# Tuning a minibinder against an Amygdalobacter histidine triad domain protein

The target was a histidine triad domain protein from Amygdalobacter, possibly just one domain of it.

Target sequence: MQVDDCLFCKMARNEIAVDKVYENDELFVINDIHPKAEVHQLIIFKEHYVNFMDPAISTQAGLQGLQALVNALPVLVEKDNLAKRGFRLVQNNGENAGQSVMHIHFHFLSDPKYRDQL

Starting minibinder: SLSEEELEQKRIKEALAFYEKNDSEEGLRYILSLKKGEKTIDFKNMSPKERLALYLEVLKDVKF

Computed backbone of the complex, before any changes:
């Protein structure tokens, strides 16, 4: 389900144009407009779930999105040659935890500085 | 690791790319929705220079 006022829904419908560096039937990936790391991408579900507290995420449709996320990670790792360095996957749930767009998305991050940092 | 200046240059590049793809009424409406306060603006009454300045001003503080 998509929402008319949601930025990421508009991107999924191509109403807001973005460079999608990866895309499949369930999700798309863009560069974060405010990168905080050498690699900072957003993995965005095409279906609108607010975050992991959305009851719809545990349905068959939501689980297909999660499977697509898992399948996309090796592709993103290979694309930026991250097998040795590794990456972090951060998903924020709620405004006070850092979620600014209320449409489920995952920060895909890689930076040498993360070695000793949580 | 990128320095803060290098990250800032990367941010500016992404903001310009966003502006170039979305210099339209839909894009302008989105940009104005991120800016607190006045949200009424007429796309046809803004010059390209004015629109670019607005996109850069708003997008420098955006977080996803």
């Amino acid at each position: 389900m998509q929402v008319d006022d949601c930025l990421f829904c508009k991107m999924a419908r191509n109403e807001i144009a973005v460079d999608k560096v990866y895309e499949n039937d369930e999700l798309f990936v863009i560069n974060d407009i405010h990168p905080k790391a050498e690699v900072h991408q957003l993995i965005i579900f095409k279906e609108h779930y607010v975050n992991f507290m959305d009851p719809a995420i545990s349905t068959q449709a939501g689980l297909q999105g999660l499977q697509a996320l898992v399948n996309a990670l090796p592709v993103l790792v290979e694309k930026d040659n991250l097998a040795k360095r590794g990456f972090r996957l951060v998903q924020n749930n709620g405004e006070n935890a850092g979620q600014s767009v209320m449409h489920i998305h995952f920060h895909f991050l890689s930076d040498p500085k993360y070695r000793d940092q949580l | 690791s990128l320095s803060e200046e290098e990250l800032e240059q990367k941010r500016i590049k992404e903001a310009l790319a966003f502006y170039e793809k979305n210099d339209s009424e839909e894009g302008l409406r989105y940009i104005l929705s991120l800016k607190k306060g006045e949200k009424t603006i007429d796309f046809k009454n803004m010059s390209p220079k004015e629109r670019l300045a607005l996109y850069l001003e708003v997008l420098k503080d955006v977080k996803f």

All structures and binding effects here were computed, and none was measured in an experiment.

## 1. Lys60Leu

Lys60, in the binder's third helix, hydrogen-bonded through its backbone to the target's His34. The call for Lys60Leu was that predicted binding went down. The mutant could not be placed reliably on the target. Leucine has the same backbone, so the original contact does not explain the loss.

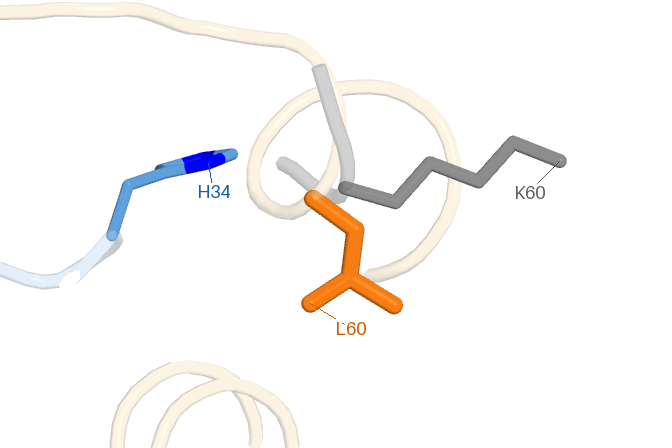
Lys60Leu beside the target's His34, with the old side chain gray, the new one orange and target residues blue. Throughout, dashed lines are the polar contacts of just the one model drawn; the text follows the consensus of the predictions, so the two can differ.

## 2. Arg29Lys

Arg29, in the binder's second helix, had no stable contact with the target. With lysine there, predicted affinity rose, and this mutant became the parent sequence. Lys29 made no stable contact either. Elsewhere, the binder's Ser1 gained a hydrogen bond to the target's Lys113 backbone and its Phe64 reached the target's Met11, so any benefit was probably indirect.

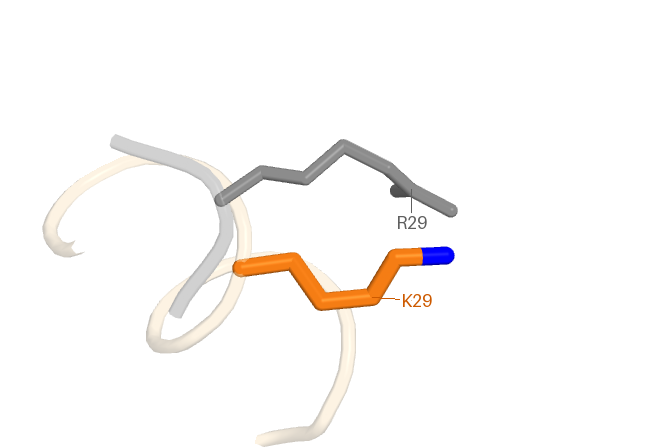
Arg29Lys, with no target residue near enough to draw.

## 3. Lys10Arg/Glu14Asn

In the binder's first helix, Lys10 rested on the target's Pro35, and Glu14 on its Asn31 and Ile33. The double mutant was modelled to bind more readily than the parent sequence, and both changes were kept.

Arg10 added hydrogen bonds to the backbone of the target's Ala37 and Glu38, and Asn14 to that of Asp32 and Ile33. Guanidinium and amide groups both suit an exposed loop backbone, though neither change could be credited alone.

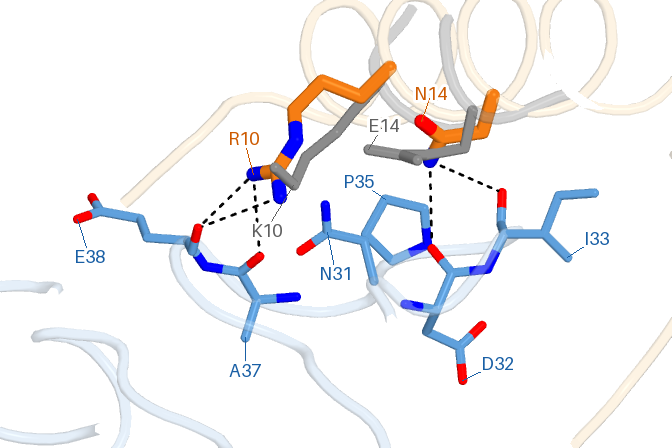
Lys10Arg/Glu14Asn along the target's Asn31, Asp32, Ile33, Pro35, Ala37 and Glu38.

## 4. Phe64Trp

The binder's last residue, Phe64, sat among the target's Leu7, Phe8, Ile33 and Leu42, its backbone hydrogen-bonded to His105. Phe64Trp put predicted binding far above the parent sequence and was carried forward.

Trp64 kept those contacts and added the target's Met11 and Ile30. Its larger ring system probably filled this hydrophobic pocket more completely, burying more nonpolar surface.

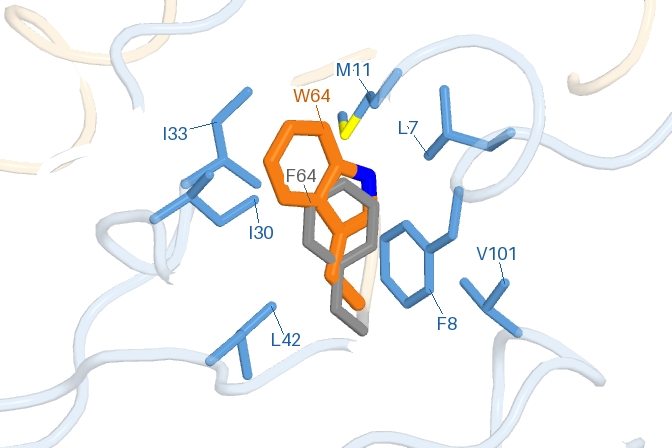
Phe64Trp among the target's Leu7, Phe8, Met11, Ile30, Ile33 and Leu42.

## 5. Lys21Arg/Leu59Asn

The binder's Lys21 touched the target's Ala17, while Leu59, in the third helix, leaned on the target's Ile33. Computed affinity for this pair fell sharply.

Arg21 spread onto the target's Val18 and Asp19. Asn59 made a backbone hydrogen bond to His34 but left Ile33, and the binder's Glu26 lost its salt bridge to the target's Lys10. Those losses may have outweighed the gains.

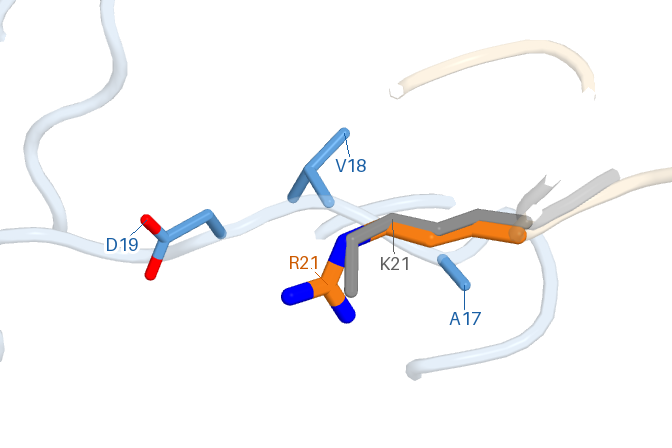
Lys21Arg near the target's Ala17, Val18 and Asp19.

## 6. Tyr30Ser

Tyr30, in the binder's second helix, lay against the target's Leu7. For Tyr30Ser, the prediction was weaker binding. Ser30 hydrogen-bonded to the target's Lys10 and touched Ile16, but no longer covered Leu7. A small polar group was apparently a poor substitute for a ring on that greasy surface.

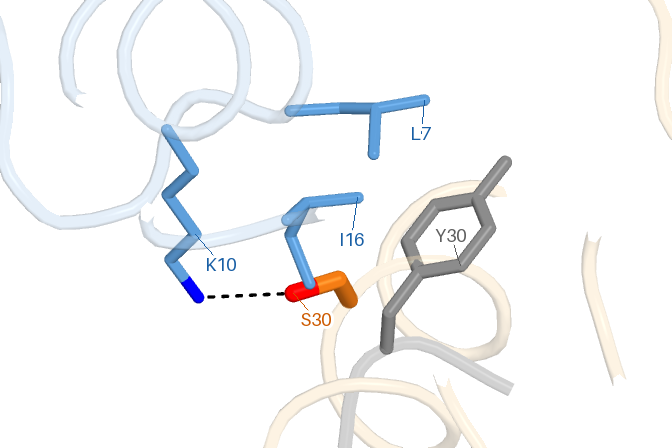
Tyr30Ser with the target's Leu7, Lys10 and Ile16.

## 7. Asn14Asp/Glu26Lys

The binder's Asn14 bonded to the target's Asp32 backbone and touched Ile33. Its Glu26 formed a salt bridge with the target's Lys10, close to the like-charged Glu15. With both changes, predicted affinity dropped steeply.

Asp14 lost the hydrogen bond, as expected of a group with no hydrogen to donate. Lys26 lost the salt bridge and only grazed the target's Glu15 and Ile16. Either could have driven the drop.

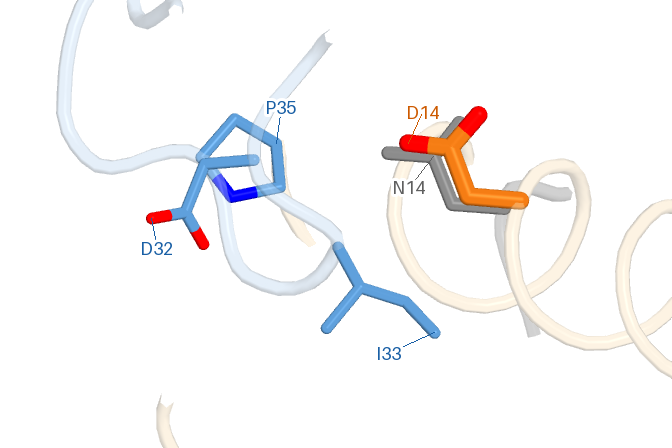
Asn14Asp beside the target's Asp32, Ile33 and Pro35.

## 8. Leu7Met

The binder's Leu7, early in the first helix, contacted the target's Lys36. The methionine mutant was modelled to associate about as readily as the parent sequence and was not adopted. Met7 also reached the target's Pro35 and Ala37, but this extra contact seemed to be worth little.

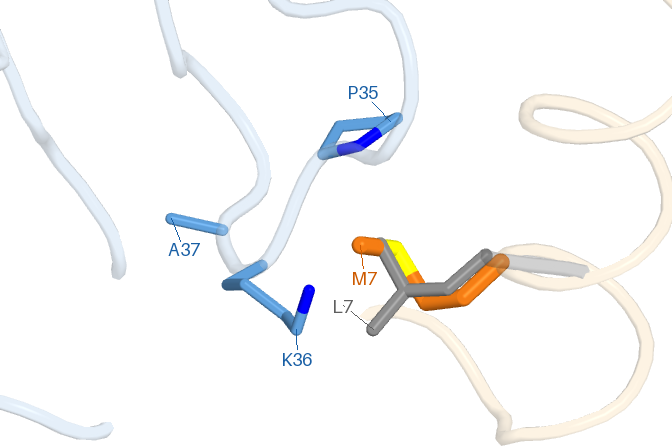
Leu7Met against the target's Pro35, Lys36 and Ala37.

## 9. Arg11Ala

Arg11, in the binder's first helix, rested against the target's His34. Arg11Ala left predicted binding roughly flat, and the parent sequence stayed. Alanine still touched His34, suggesting that arginine's length and charge contributed little.

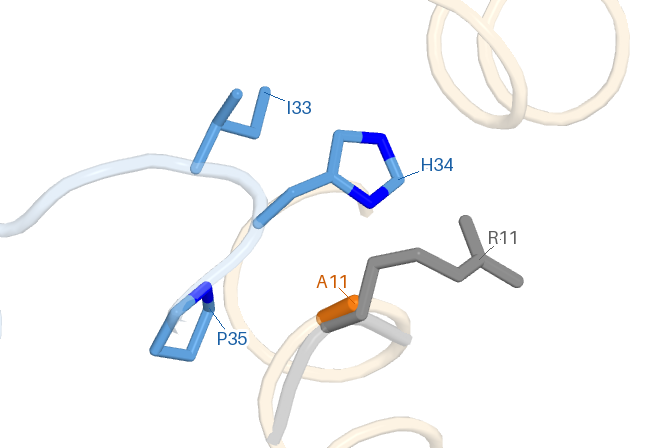
Arg11Ala near the target's Ile33, His34 and Pro35.

## 10. Asn22Asp

At the end of the binder's first helix, Asn22 touched the target's Ile16 and Ala17 and hydrogen-bonded to the Ala17 backbone. Computed affinity for Asn22Asp was far lower.

No trustworthy bound structure emerged. Aspartate has nearly the same shape but cannot donate a hydrogen bond, and its charge may have been unwelcome near the target's Glu15 and Asp19.

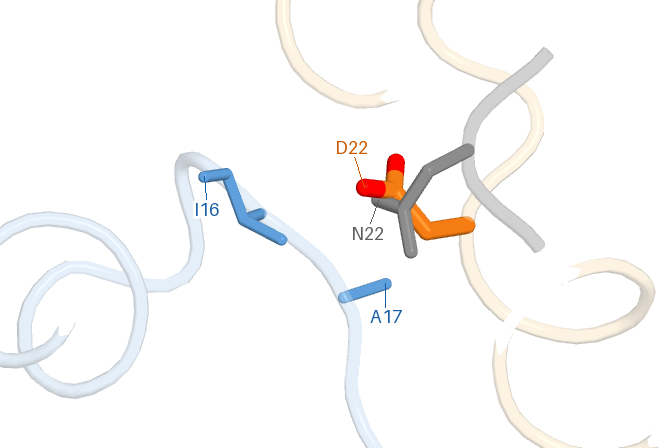
Asn22Asp next to the target's Ile16 and Ala17.

## 11. Leu7Trp

This mutant returned to the binder's Leu7 and its contact with the target's Lys36. The call on Leu7Trp was a decline in predicted binding.

Trp7 touched the same three target residues as methionine had. However, the binder's Ser1 lost its bonds to the target's Asp111 and Lys113, and its Leu2 left Glu38. The bulkier ring may have displaced the binder's N-terminus.

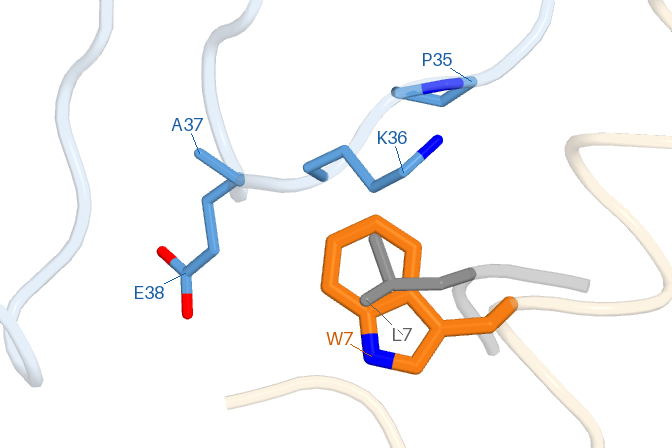
Leu7Trp with the target's Pro35, Lys36, Ala37 and Glu38.

## 12. Leu59Phe/Trp64Phe

The binder's Leu59 touched the target's Ile33, and Trp64 occupied the hydrophobic pocket. With phenylalanine at both positions, predicted affinity fell a long way.

Phe59 still touched Ile33, while Phe64 lost the target's Met11 and Ile30 and moved its backbone bond from His105 to His107. Given mutant 4, the smaller ring at position 64 was the likelier cause, though Phe59 may have contributed.

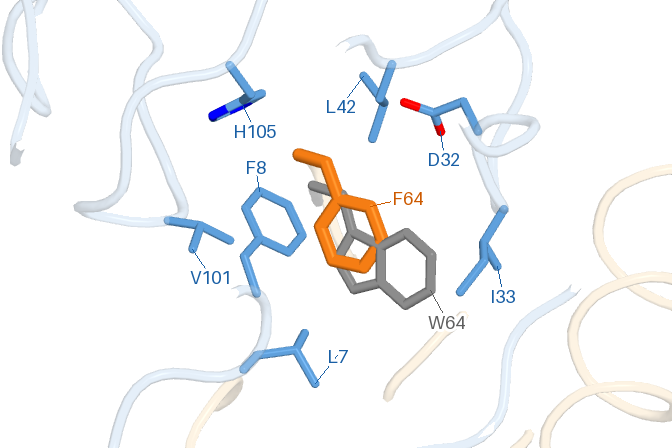
Trp64Phe among the target's Leu7, Phe8, Ile33, Leu42 and His105.

## 13. Ser1Met/Asn14Trp

The binder's Ser1 hydrogen-bonded to the target's Glu38, Asp111 and Lys113, and Asn14 to the Asp32 backbone. This mutant was modelled to bind much less readily than the parent sequence.

Met1, lacking a hydroxyl, kept only its backbone bond to Glu38 and leaned on Lys113. Trp14 bonded to the target's Asn31 backbone instead, and the binder's Phe18 came off Ile33. Lost polar bonds and crowding were both plausible causes.

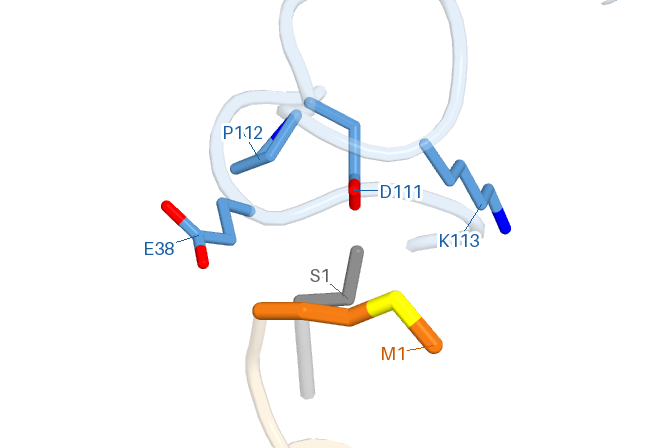
Ser1Met beside the target's Glu38, Asp111, Pro112 and Lys113.

## 14. Arg11Trp

Here tryptophan replaced the binder's Arg11, which lay against the target's His34. Predicted binding went down relative to the parent sequence.

Trp11 added a hydrogen bond to His34 and contact with the target's Ile33. The binder's Phe18 lost Ile33, but that also happened harmlessly with alanine, so the contacts left the decline unexplained.

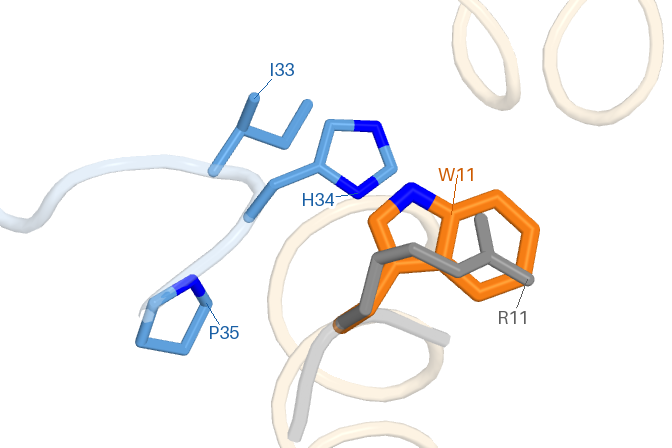
Arg11Trp against the target's Ile33, His34 and Pro35.

## 15. Arg10Lys/Asn14Arg

The binder's Arg10 touched the target's Pro35 and bonded to the Glu38 backbone, while Asn14 bonded to the Asp32 backbone. Computed affinity for the pair was about level, so neither change was kept.

Lys10 only brushed the target, but Arg14 retained the Asp32 bond and lay across Asn31, Ile33 and Pro35. A gain at one position may have offset a loss at the other.

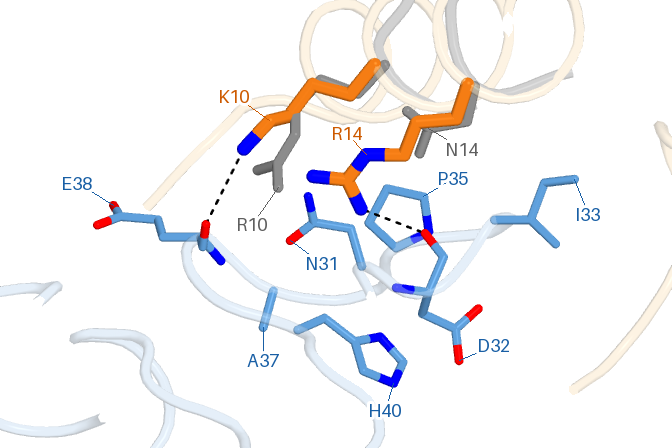
Arg10Lys/Asn14Arg along the target's Asn31, Asp32, Ile33, Pro35 and Glu38.

## 16. Phe18Met

Phe18, in the binder's first helix, spanned the target's Ile16 and Ile33. For Phe18Met, the predicted call was weaker binding. Met18 made only glancing contact with those residues and Ala17. A broad, rigid ring probably covered this hydrophobic patch better than a thin, flexible chain.

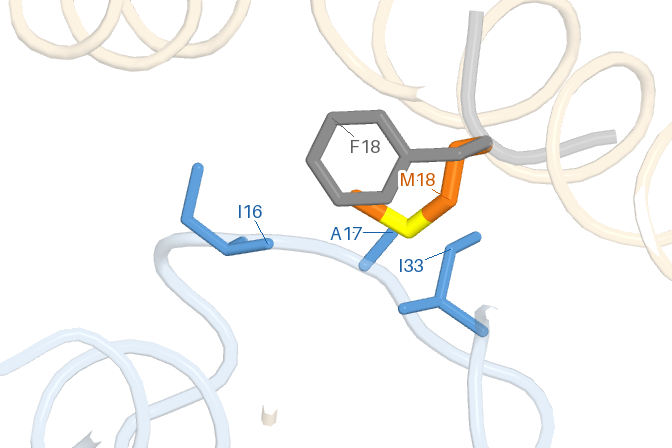
Phe18Met near the target's Ile16, Ala17 and Ile33.

## 17. Asn14Lys/Trp64Phe

The binder's Asn14 engaged the target's Asp32 and Ile33, and Trp64 filled the pocket beside Met11 and Ile30. With these two changes, predicted affinity fell heavily. The model found no dependable bound arrangement. Losing tryptophan probably mattered again, but the role of Lys14 could not be separated out.

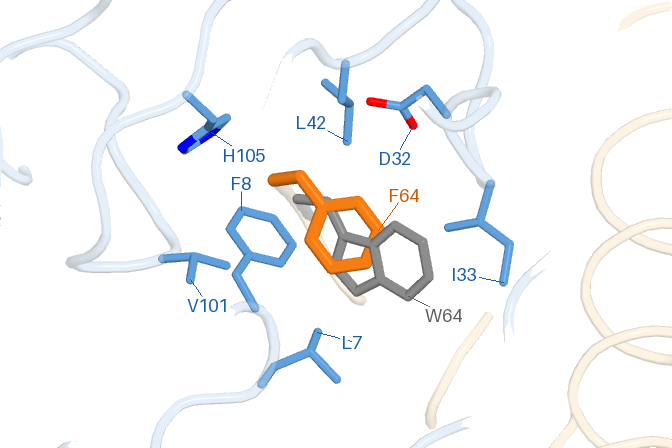
Trp64Phe with the target's Leu7, Phe8, Ile33, Leu42 and His105.

## What the predictions favored

The best design was mutant 4, carrying Lys10Arg/Glu14Asn/Arg29Lys/Phe64Trp. It had a confidently modelled interface and was predicted to bind far better than the starting design.

Final sequence: SLSEEELEQRRIKNALAFYEKNDSEEGLKYILSLKKGEKTIDFKNMSPKERLALYLEVLKDVKW

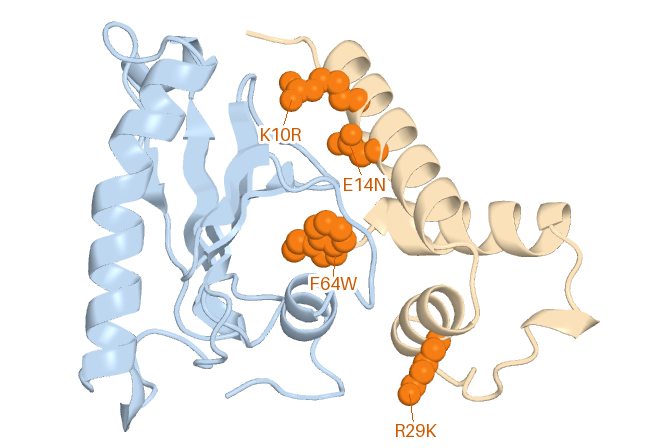
The final complex, with the target pale blue, the binder pale orange and the changed side chains as orange spheres.

Above all, the predictions favored tryptophan at binder position 64, in the pocket formed by the target's Leu7, Phe8, Met11, Ile30, Ile33 and Leu42. They also favored rings at binder positions 18 and 30, covering the target's Ile16, Ile33 and Leu7.

Along the target's loops, they favored hydrogen-bond donors facing the backbone: the binder's Asn22 at Ala17, Asn14 at Asp32 and Arg10 at Glu38. The last two were only tested in combinations, as were Ser1, the salt-bridging Glu26 and the nonpolar Leu59, all of which seemed worth retaining. Lysine was preferred at binder positions 29 and 60, for unclear reasons.

Binder position 7 tolerated methionine and position 11 alanine, but tryptophan at either lowered predicted binding despite adding contacts. The predictions argued against that extra bulk, against aspartate at position 22, and against giving up the large aromatic side chains on the target's hydrophobic surfaces.